# Designing a minibinder for an endo-arabinase

The target is an endo-arabinase from Bacteroidota.

Target sequence: MKKIFFLLLFSVSIGFAQSEEEAIIALLEKESATWRSGDIKAHADCWSIKPYSRILVSTQQGNSIDVPPAIMLNPPANMMGNGGTSKNSNYKMNINGANAWVSHDEESTTQEGITSYTYELRILEKIDGEWKLVGQSIHPRKIE

Starting binder: MSDLTPEERLARVQRAAFKFFGEPIAGSGSDPDPDEIEDTLADAETYDDESNEPFVELLRILLPIARRERARR

Predicted complex (target, then binder):
Amino acid sequence: MKKIFFLLLFSVSIGFAQSEEEAIIALLEKESATWRSGDIKAHADCWSIKPYSRILVSTQQGNSIDVPPAIMLNPPANMMGNGGTSKNSNYKMNINGANAWVSHDEESTTQEGITSYTYELRILEKIDGEWKLVGQSIHPRKIE
Amino acid sequence: MSDLTPEERLARVQRAAFKFFGEPIAGSGSDPDPDEIEDTLADAETYDDESNEPFVELLRILLPIARRERARR
Repeated sequence: MKKIFFLLLFSVSIGFAQSEEEAIIALLEKESATWRSGDIKAHADCWSIKPYSRILVSTQQGNSIDVPPAIMLNPPANMMGNGGTSKNSNYKMNINGANAWVSHDEESTTQEGITSYTYELRILEKIDGEWKLVGQSIHPRKIE
Repeated sequence: MSDLTPEERLARVQRAAFKFFGEPIAGSGSDPDPDEIEDTLADAETYDDESNEPFVELLRILLPIARRERARR
């Protein structure tokens, strides 16, 4: 009886952690893909903009831009792609209850075939049973 | 510029941000023309359109950066 109860608790804990990691990865891949495909509503649905949300972008020229996060709720079509691809890899994450922070690499290719490489740090919260982005920081990678 | 529809003004503001924000998302783009940003901001300030407010804020952030980048060339 005690051993069976211990195994069930252990199994539930392991399943919960894997389920949360898979859900977060799916959200981030949806966010990256919908940006490239230009799906405004699906992209905005990946975000929950809070008073504390930040979107920080470093450029290849070495500038830092504090992007107003409200842009993600109605991103402009001409800032989004229209058929490119994205590939996220090298995920590292820490999940603590309804909060998570995740880093990953991104390789993003426009419809014209121009590829960029970034390090991305993502801040997420679980809201009404769904993971949402509340902030991020994007940094170009040197690939020469 | 005073003849632009609201949709055309929004698209102009978005293009200015897009040039500086780059393609792809975090990649480099052409340095935006600070005169074009300044003109777009002046146009936006004569129209009370709250839907543009996040992009107007972005352009205000970008303007000093664009001026610095042009001065470096």

All structures and effects on binding are computed predictions, not measurements.

## F20Q and E57L

Problem: What happens to predicted binding with the binder mutations F20Q and E57L?

Solution: It gets weaker, so the starting design remains the running best. In the binder's first helix, F20 rests on target I65, whereas polar Q20 finds no lasting partner. In its third helix, E57 lies against target P68, which L57 only grazes. The pose also shifts.

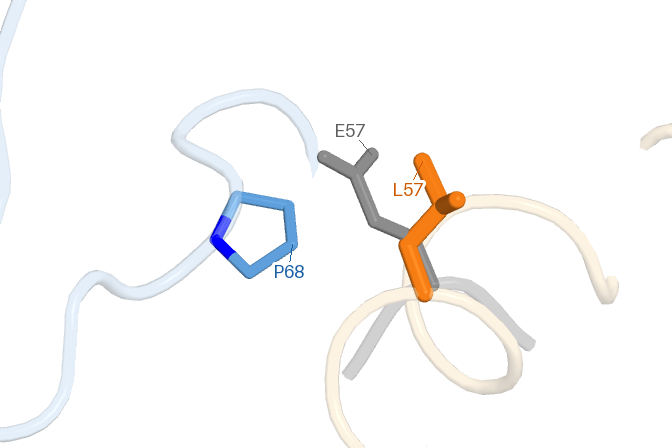
E57L beside target P68, with the old side chain gray, the new one orange and target residues blue. These views use one predicted model apiece and draw its polar contacts as dashes; the discussion ignores those that don't recur across predictions.

## P24L and F55Y

Problem: Do P24L and F55Y sacrifice predicted binding strength?

Solution: No, it improves, and this mutant becomes the running best. Y55 keeps the ring's packing on target I71 and P76 and adds a hydrogen bond to the target's N74 backbone, as a hydroxyl allows. P24 sat on target T110 and S116, while L24 brushes T59 and Q61. The pose shifts, bringing binder F18 onto target I71 and P76, so either mutation could be responsible.

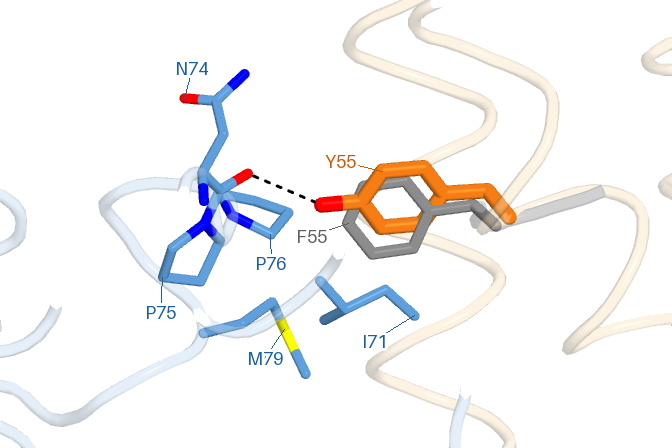
F55Y with target I71, N74 and P76.

## R68T and E69L

Problem: What is the expected effect of R68T and E69L?

Solution: They are expected to diminish binding and are dropped. Binder R68 and E69, in the third helix, both hydrogen-bond to target N63. T68 loses touch, and L69 keeps only the packing on target Q61. Long polar side chains probably suit this polar spot.

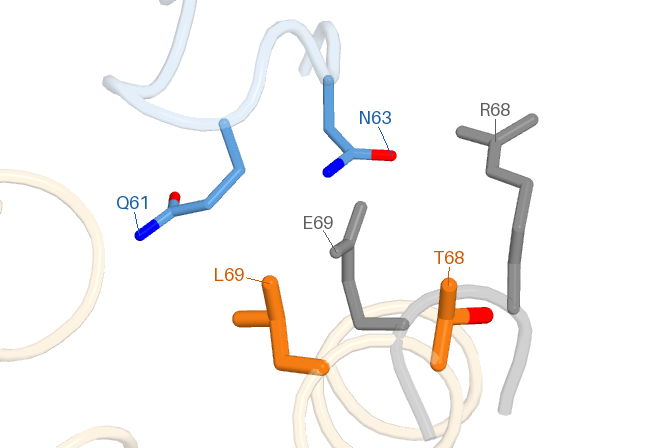
R68T and E69L with target Q61 and N63.

## F18E and L24N

Problem: F18E and L24N would impair recognition of the target. True?

Solution: True, according to the prediction, and neither is kept. Binder F18 lies on hydrophobic target residues W35, I71, P76 and M79. E18 touches only N78 and M79, hydrogen-bonding to the latter's backbone, while binder N24 settles against target T59. Trading a ring for a charge on this oily patch is the likelier cost.

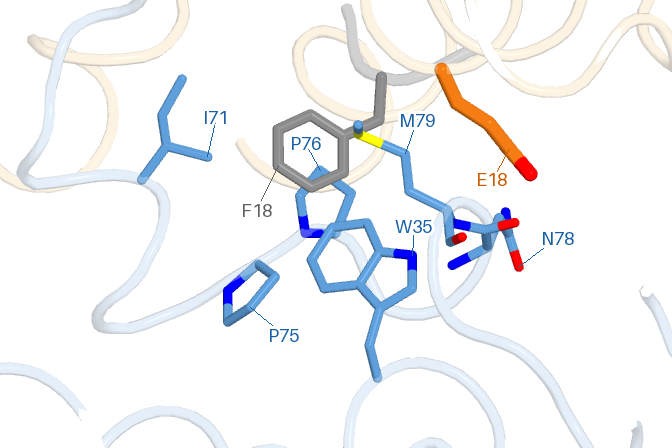
F18E with target W35, I71, P76, N78 and M79.

## G27H and Y55V

Problem: Should G27H and Y55V be carried forward?

Solution: No, they are predicted to undermine binding. In a binder loop, G27 skims target Q61, and H27 leans on Q60 instead. V55 gives up the tyrosine's hold on target I71, N74 and P76, presumably because valine is too short.

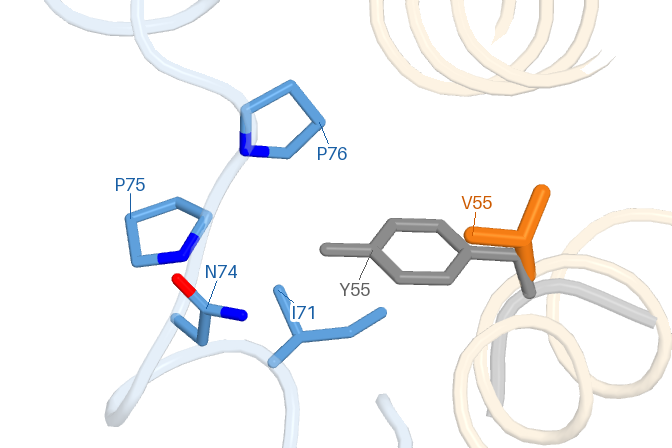
Y55V with target I71, N74 and P76.

## E57D and I65V

Problem: In what direction, if any, would E57D and I65V move predicted binding?

Solution: Downward, so the running best stands. The shorter D57 hardly reaches target P68, where E57 packed. Binder V65 keeps the isoleucine's contact with target N63 and adds target I65. Lost reach at position 57 may outweigh that gain.

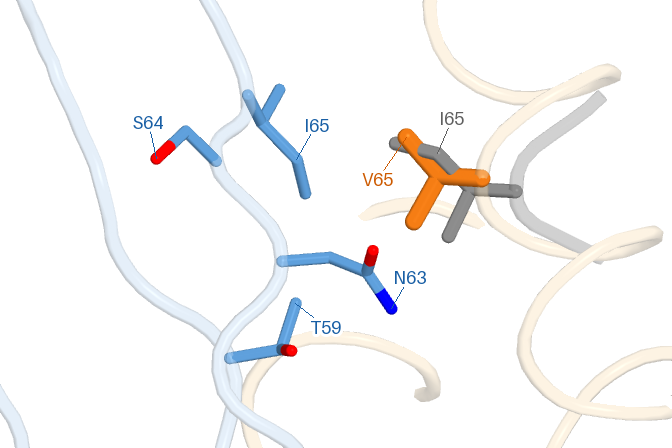
Binder I65V with target N63 and I65.

## D31S and P54V

Problem: How does predicted binding respond to D31S and P54V?

Solution: It weakens, and both are discarded. S31, in a binder loop, loses the aspartate's faint contact with target Q61. V54 adds target P68 to the proline's partners, A70 and I71, but binder Y55 slips off target P76. These contacts offer no clear explanation.

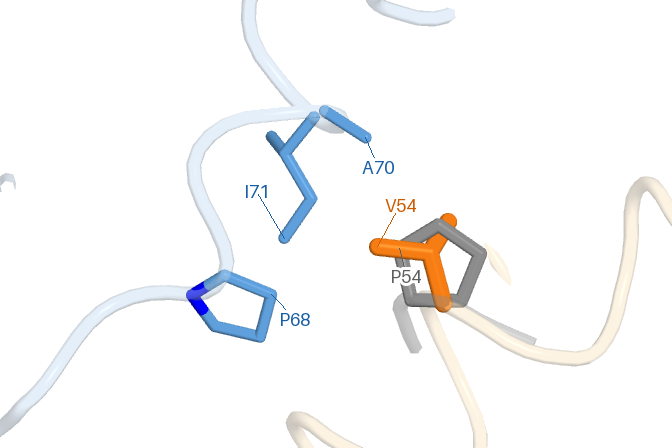
P54V with target P68, A70 and I71.

## Q14R and F18W

Problem: Do Q14R and F18W cost binding strength?

Solution: No, predicted strength improves, and both join the running best. In the first helix, R14 retains the glutamine's packing on target P76 and hydrogen-bonds to the N74 backbone. W18 covers target W35, I71, P76 and M79 as F18 did, and extends to M72 and P75. The larger ring plausibly fills this hydrophobic patch better, though R14 may share the credit. Binder Y55 meanwhile lets go of target N74 and P76.

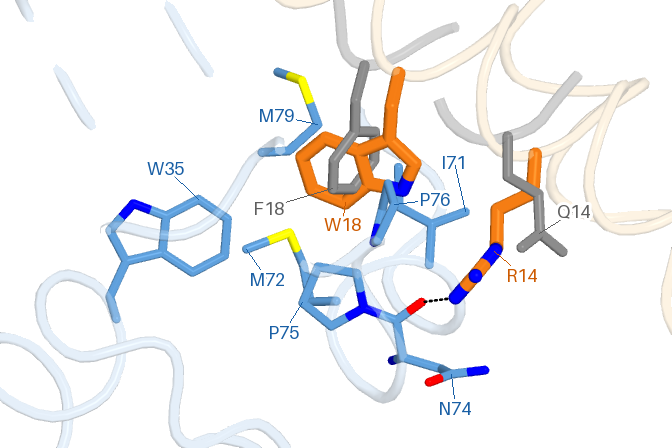
Q14R and F18W with target W35, I71, M72, N74, P75, P76 and M79.

## L58N and E69I

Problem: What should we expect from L58N and E69I?

Solution: Binding is expected to fall sharply, and both are rejected. Binder L58 packs against target P68, while binder E69 touches target Q61 and hydrogen-bonds to N63. The mutant cannot be placed reliably, so its contacts are unknown. Making the nonpolar contact polar, and the polar one nonpolar, may spoil both.

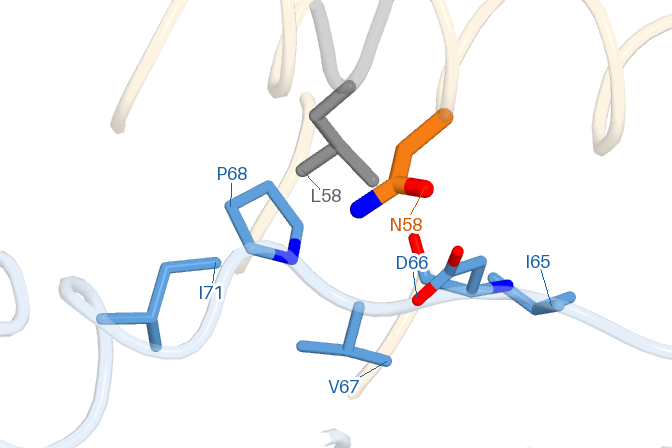
L58N with target V67, P68 and I71.

## R15L and R68E

Problem: R15L and R68E would impair recognition. True or false?

Solution: True, predicted recognition is severely impaired, and neither stays. Binder R15 has no stable target contact, whereas binder R68 hydrogen-bonds to target N63. That makes the charge reversal at 68 the likelier cause, but the mutant's placement is too uncertain to confirm it.

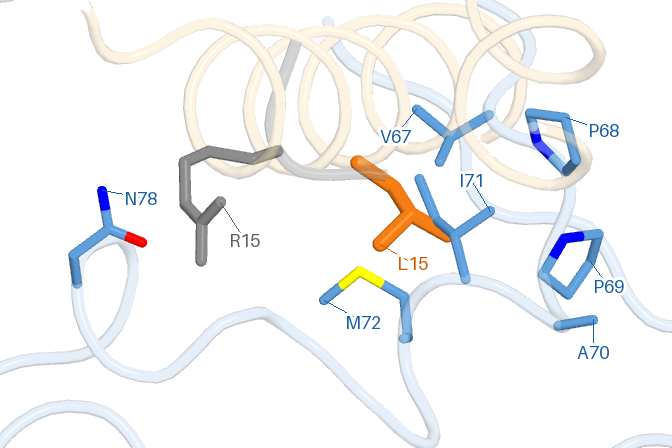
R15L laid onto the earlier design's pose, with target P68, I71, M72 and N78.

## Y55K and L58V

Problem: Do Y55K and L58V belong in the next round?

Solution: No, they are predicted to undermine binding badly. Binder Y55 and L58 cover target I71 and P68, respectively. No trustworthy pose emerges for the mutant, but a charged lysine and a shorter valine would probably cover this nonpolar surface poorly.

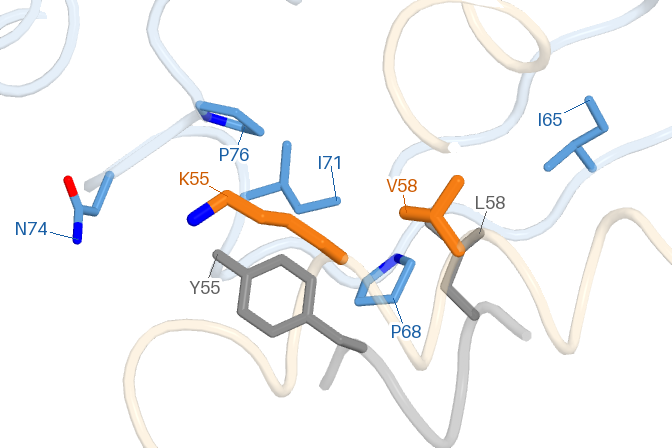
Y55K and L58V with target P68 and I71.

## I25V and D39E

Problem: Which way, if any, would I25V and D39E move predicted binding?

Solution: It stays about level, and the running best is unchanged. Binder I25 grazes target V57, T59 and I65, while V25 sits on V57. Position 39, in the binder's second helix, has no steady partner either way. Both conservative changes appear tolerated.

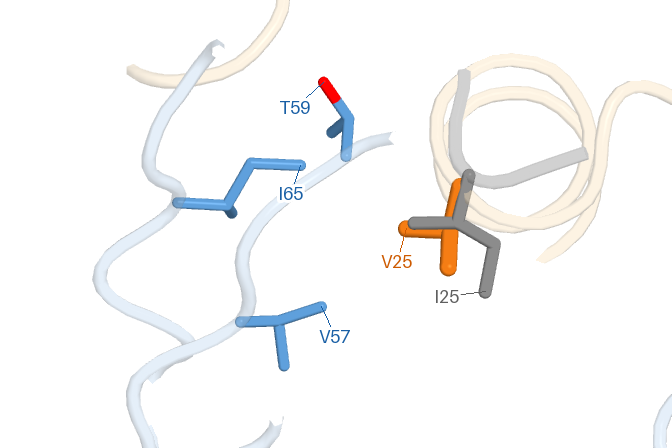
I25V with target V57, T59 and I65.

## L24N and E57S

Problem: What happens if we go with L24N and E57S?

Solution: Predicted binding gets much weaker, so both are dropped. N24 packs on target T59, which L24 only brushed, but S57 retains little of the glutamate's contact with target P68. Binder W18, F21 and I61 also lose target M72, I65 and P68, respectively. Each mutation echoes an earlier setback, so the blame cannot be divided.

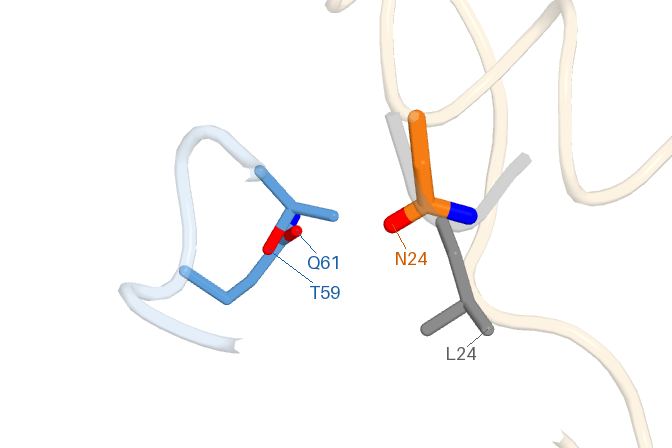
L24N with target T59 and Q61, the old binder laid onto the new pose.

## D31E and I65Y

Problem: Is binding strength sacrificed with D31E and I65Y?

Solution: Yes, the predicted loss is large, and neither is kept. Binder D31 now hydrogen-bonds to target Q61, a link E31 loses. Binder Y65 keeps target N63, adds target I65 and hydrogen-bonds to the S64 backbone. Yet binder R14 leaves target N74 and P76, so the bulky ring may disturb the fit elsewhere.

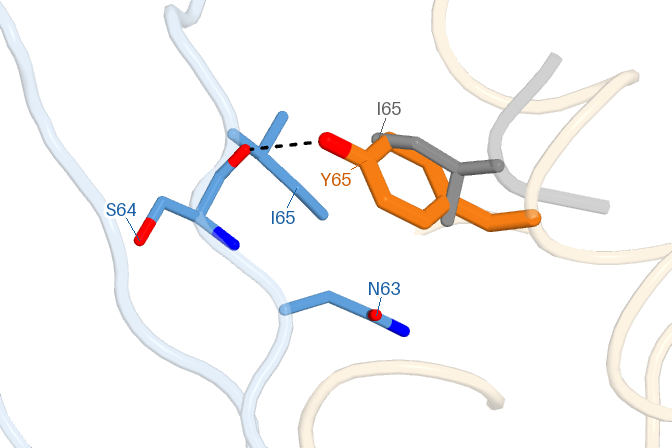
Binder I65Y with target N63, S64 and I65.

## G27L and P54M

Problem: In short, how are G27L and P54M expected to affect binding?

Solution: They are expected to diminish it greatly and are set aside. Binder G27 skims target Q60 and Q61, and binder P54 touches target A70. The mutant has no dependable pose. Glycine and proline both shape the backbone, so replacing them may alter the binder itself.

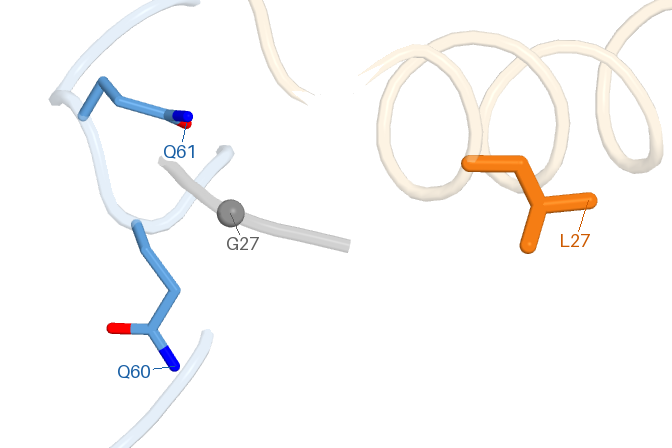
G27L laid onto the earlier design's pose, with target Q60 and Q61.

## E57R and I61Q

Problem: E57R and I61Q would impair recognition. Is that true?

Solution: Not true: predicted recognition improves, and this mutant becomes the running best. R57 lies on target P68 as E57 did. Binder I61 also touched target P68, whereas Q61 packs on target D66 and hydrogen-bonds to its backbone. Binder R14 gains a bond to the target's P75 backbone. Glutamine's amide plausibly suits the exposed strand, although neither mutation is tested alone.

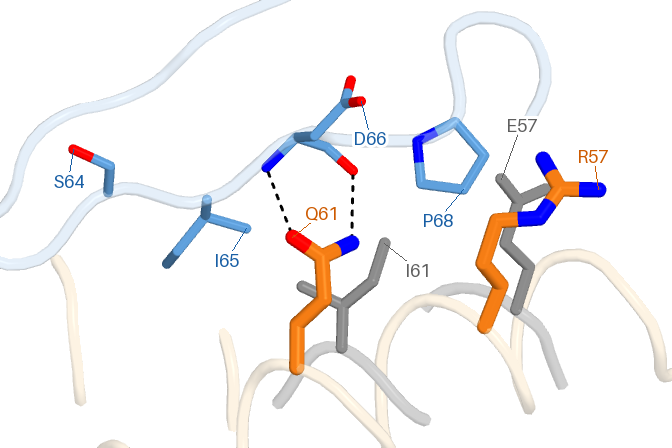
E57R and I61Q with target D66 and P68.

## K19R and G22M

Problem: Are K19R and G22M worth carrying forward?

Solution: They are optional, as predicted binding hardly changes, and the running best stays. Neither original residue holds the target. Binder R19 just reaches target M79, and M22 finds no partner. Binder R14 loses its backbone hydrogen bonds without evident cost.

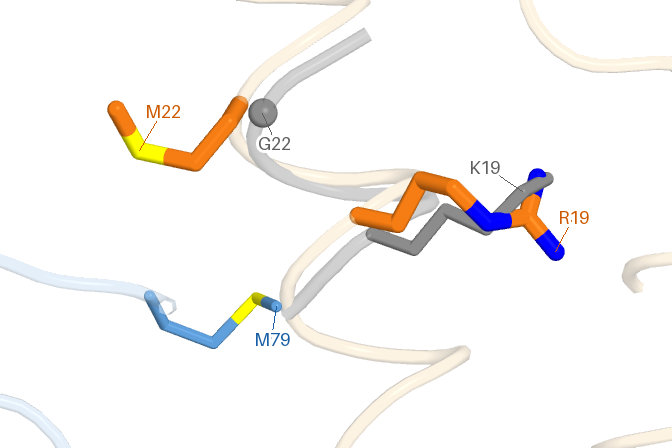
K19R and G22M with target M79.

## R15D and F21L

Problem: In what direction, if any, would R15D and F21L move binding?

Solution: Predicted binding stays roughly put, so neither is adopted. D15 touches target P76, where R15 had no steady contact. L21 packs on target I65 and V67 just as F21 did, suggesting that an aromatic ring is unnecessary here. Binder R14 again loses its hydrogen bonds.

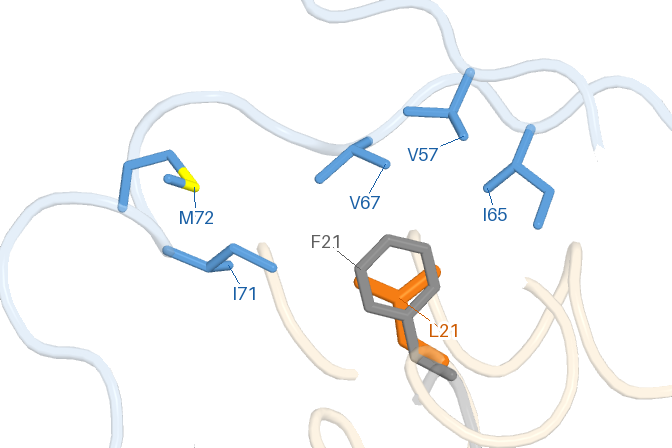
F21L with target V57, I65 and V67.

## What this target wants

The best design carries Q14R, F18W, P24L, F55Y, E57R and I61Q. It is predicted to bind far better than the start, with a confidently modelled interface.

Final binder: MSDLTPEERLARVRRAAWKFFGELIAGSGSDPDPDEIEDTLADAETYDDESNEPYVRLLRQLLPIARRERARR

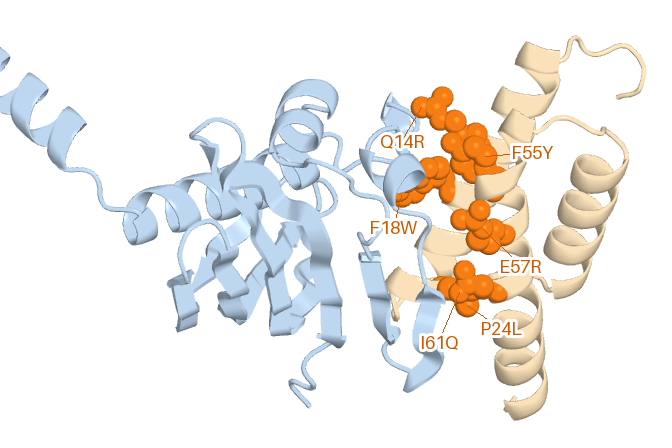
The final complex, with the target pale blue, the binder pale orange and side chains that differ from the start as orange spheres.

Because mutations come in pairs, preferences at single positions are inferences. The predictions favor a large aromatic at binder position 18, covering target W35, I71, M72, P75, P76 and M79. They also favor binder Y55 and L58 over target I71 and P68, and hydrophobic side chains at binder 21 and 62 against target I65.

Around this core, they favor long polar side chains: binder R57 along target P68, binder Q61 at the target's D66 backbone, and binder R68 and E69 at target N63. Binder R14 reaches the target's N74 and P75 backbone, though those bonds seem dispensable.

The predictions argue against a charge at binder position 18, short or charged replacements at 55 and 58, shorter side chains at 57, and losing the hydrogen bonds to target N63. Binder G27, D31, P54 and I65 seem best left alone, even where a replacement adds contacts.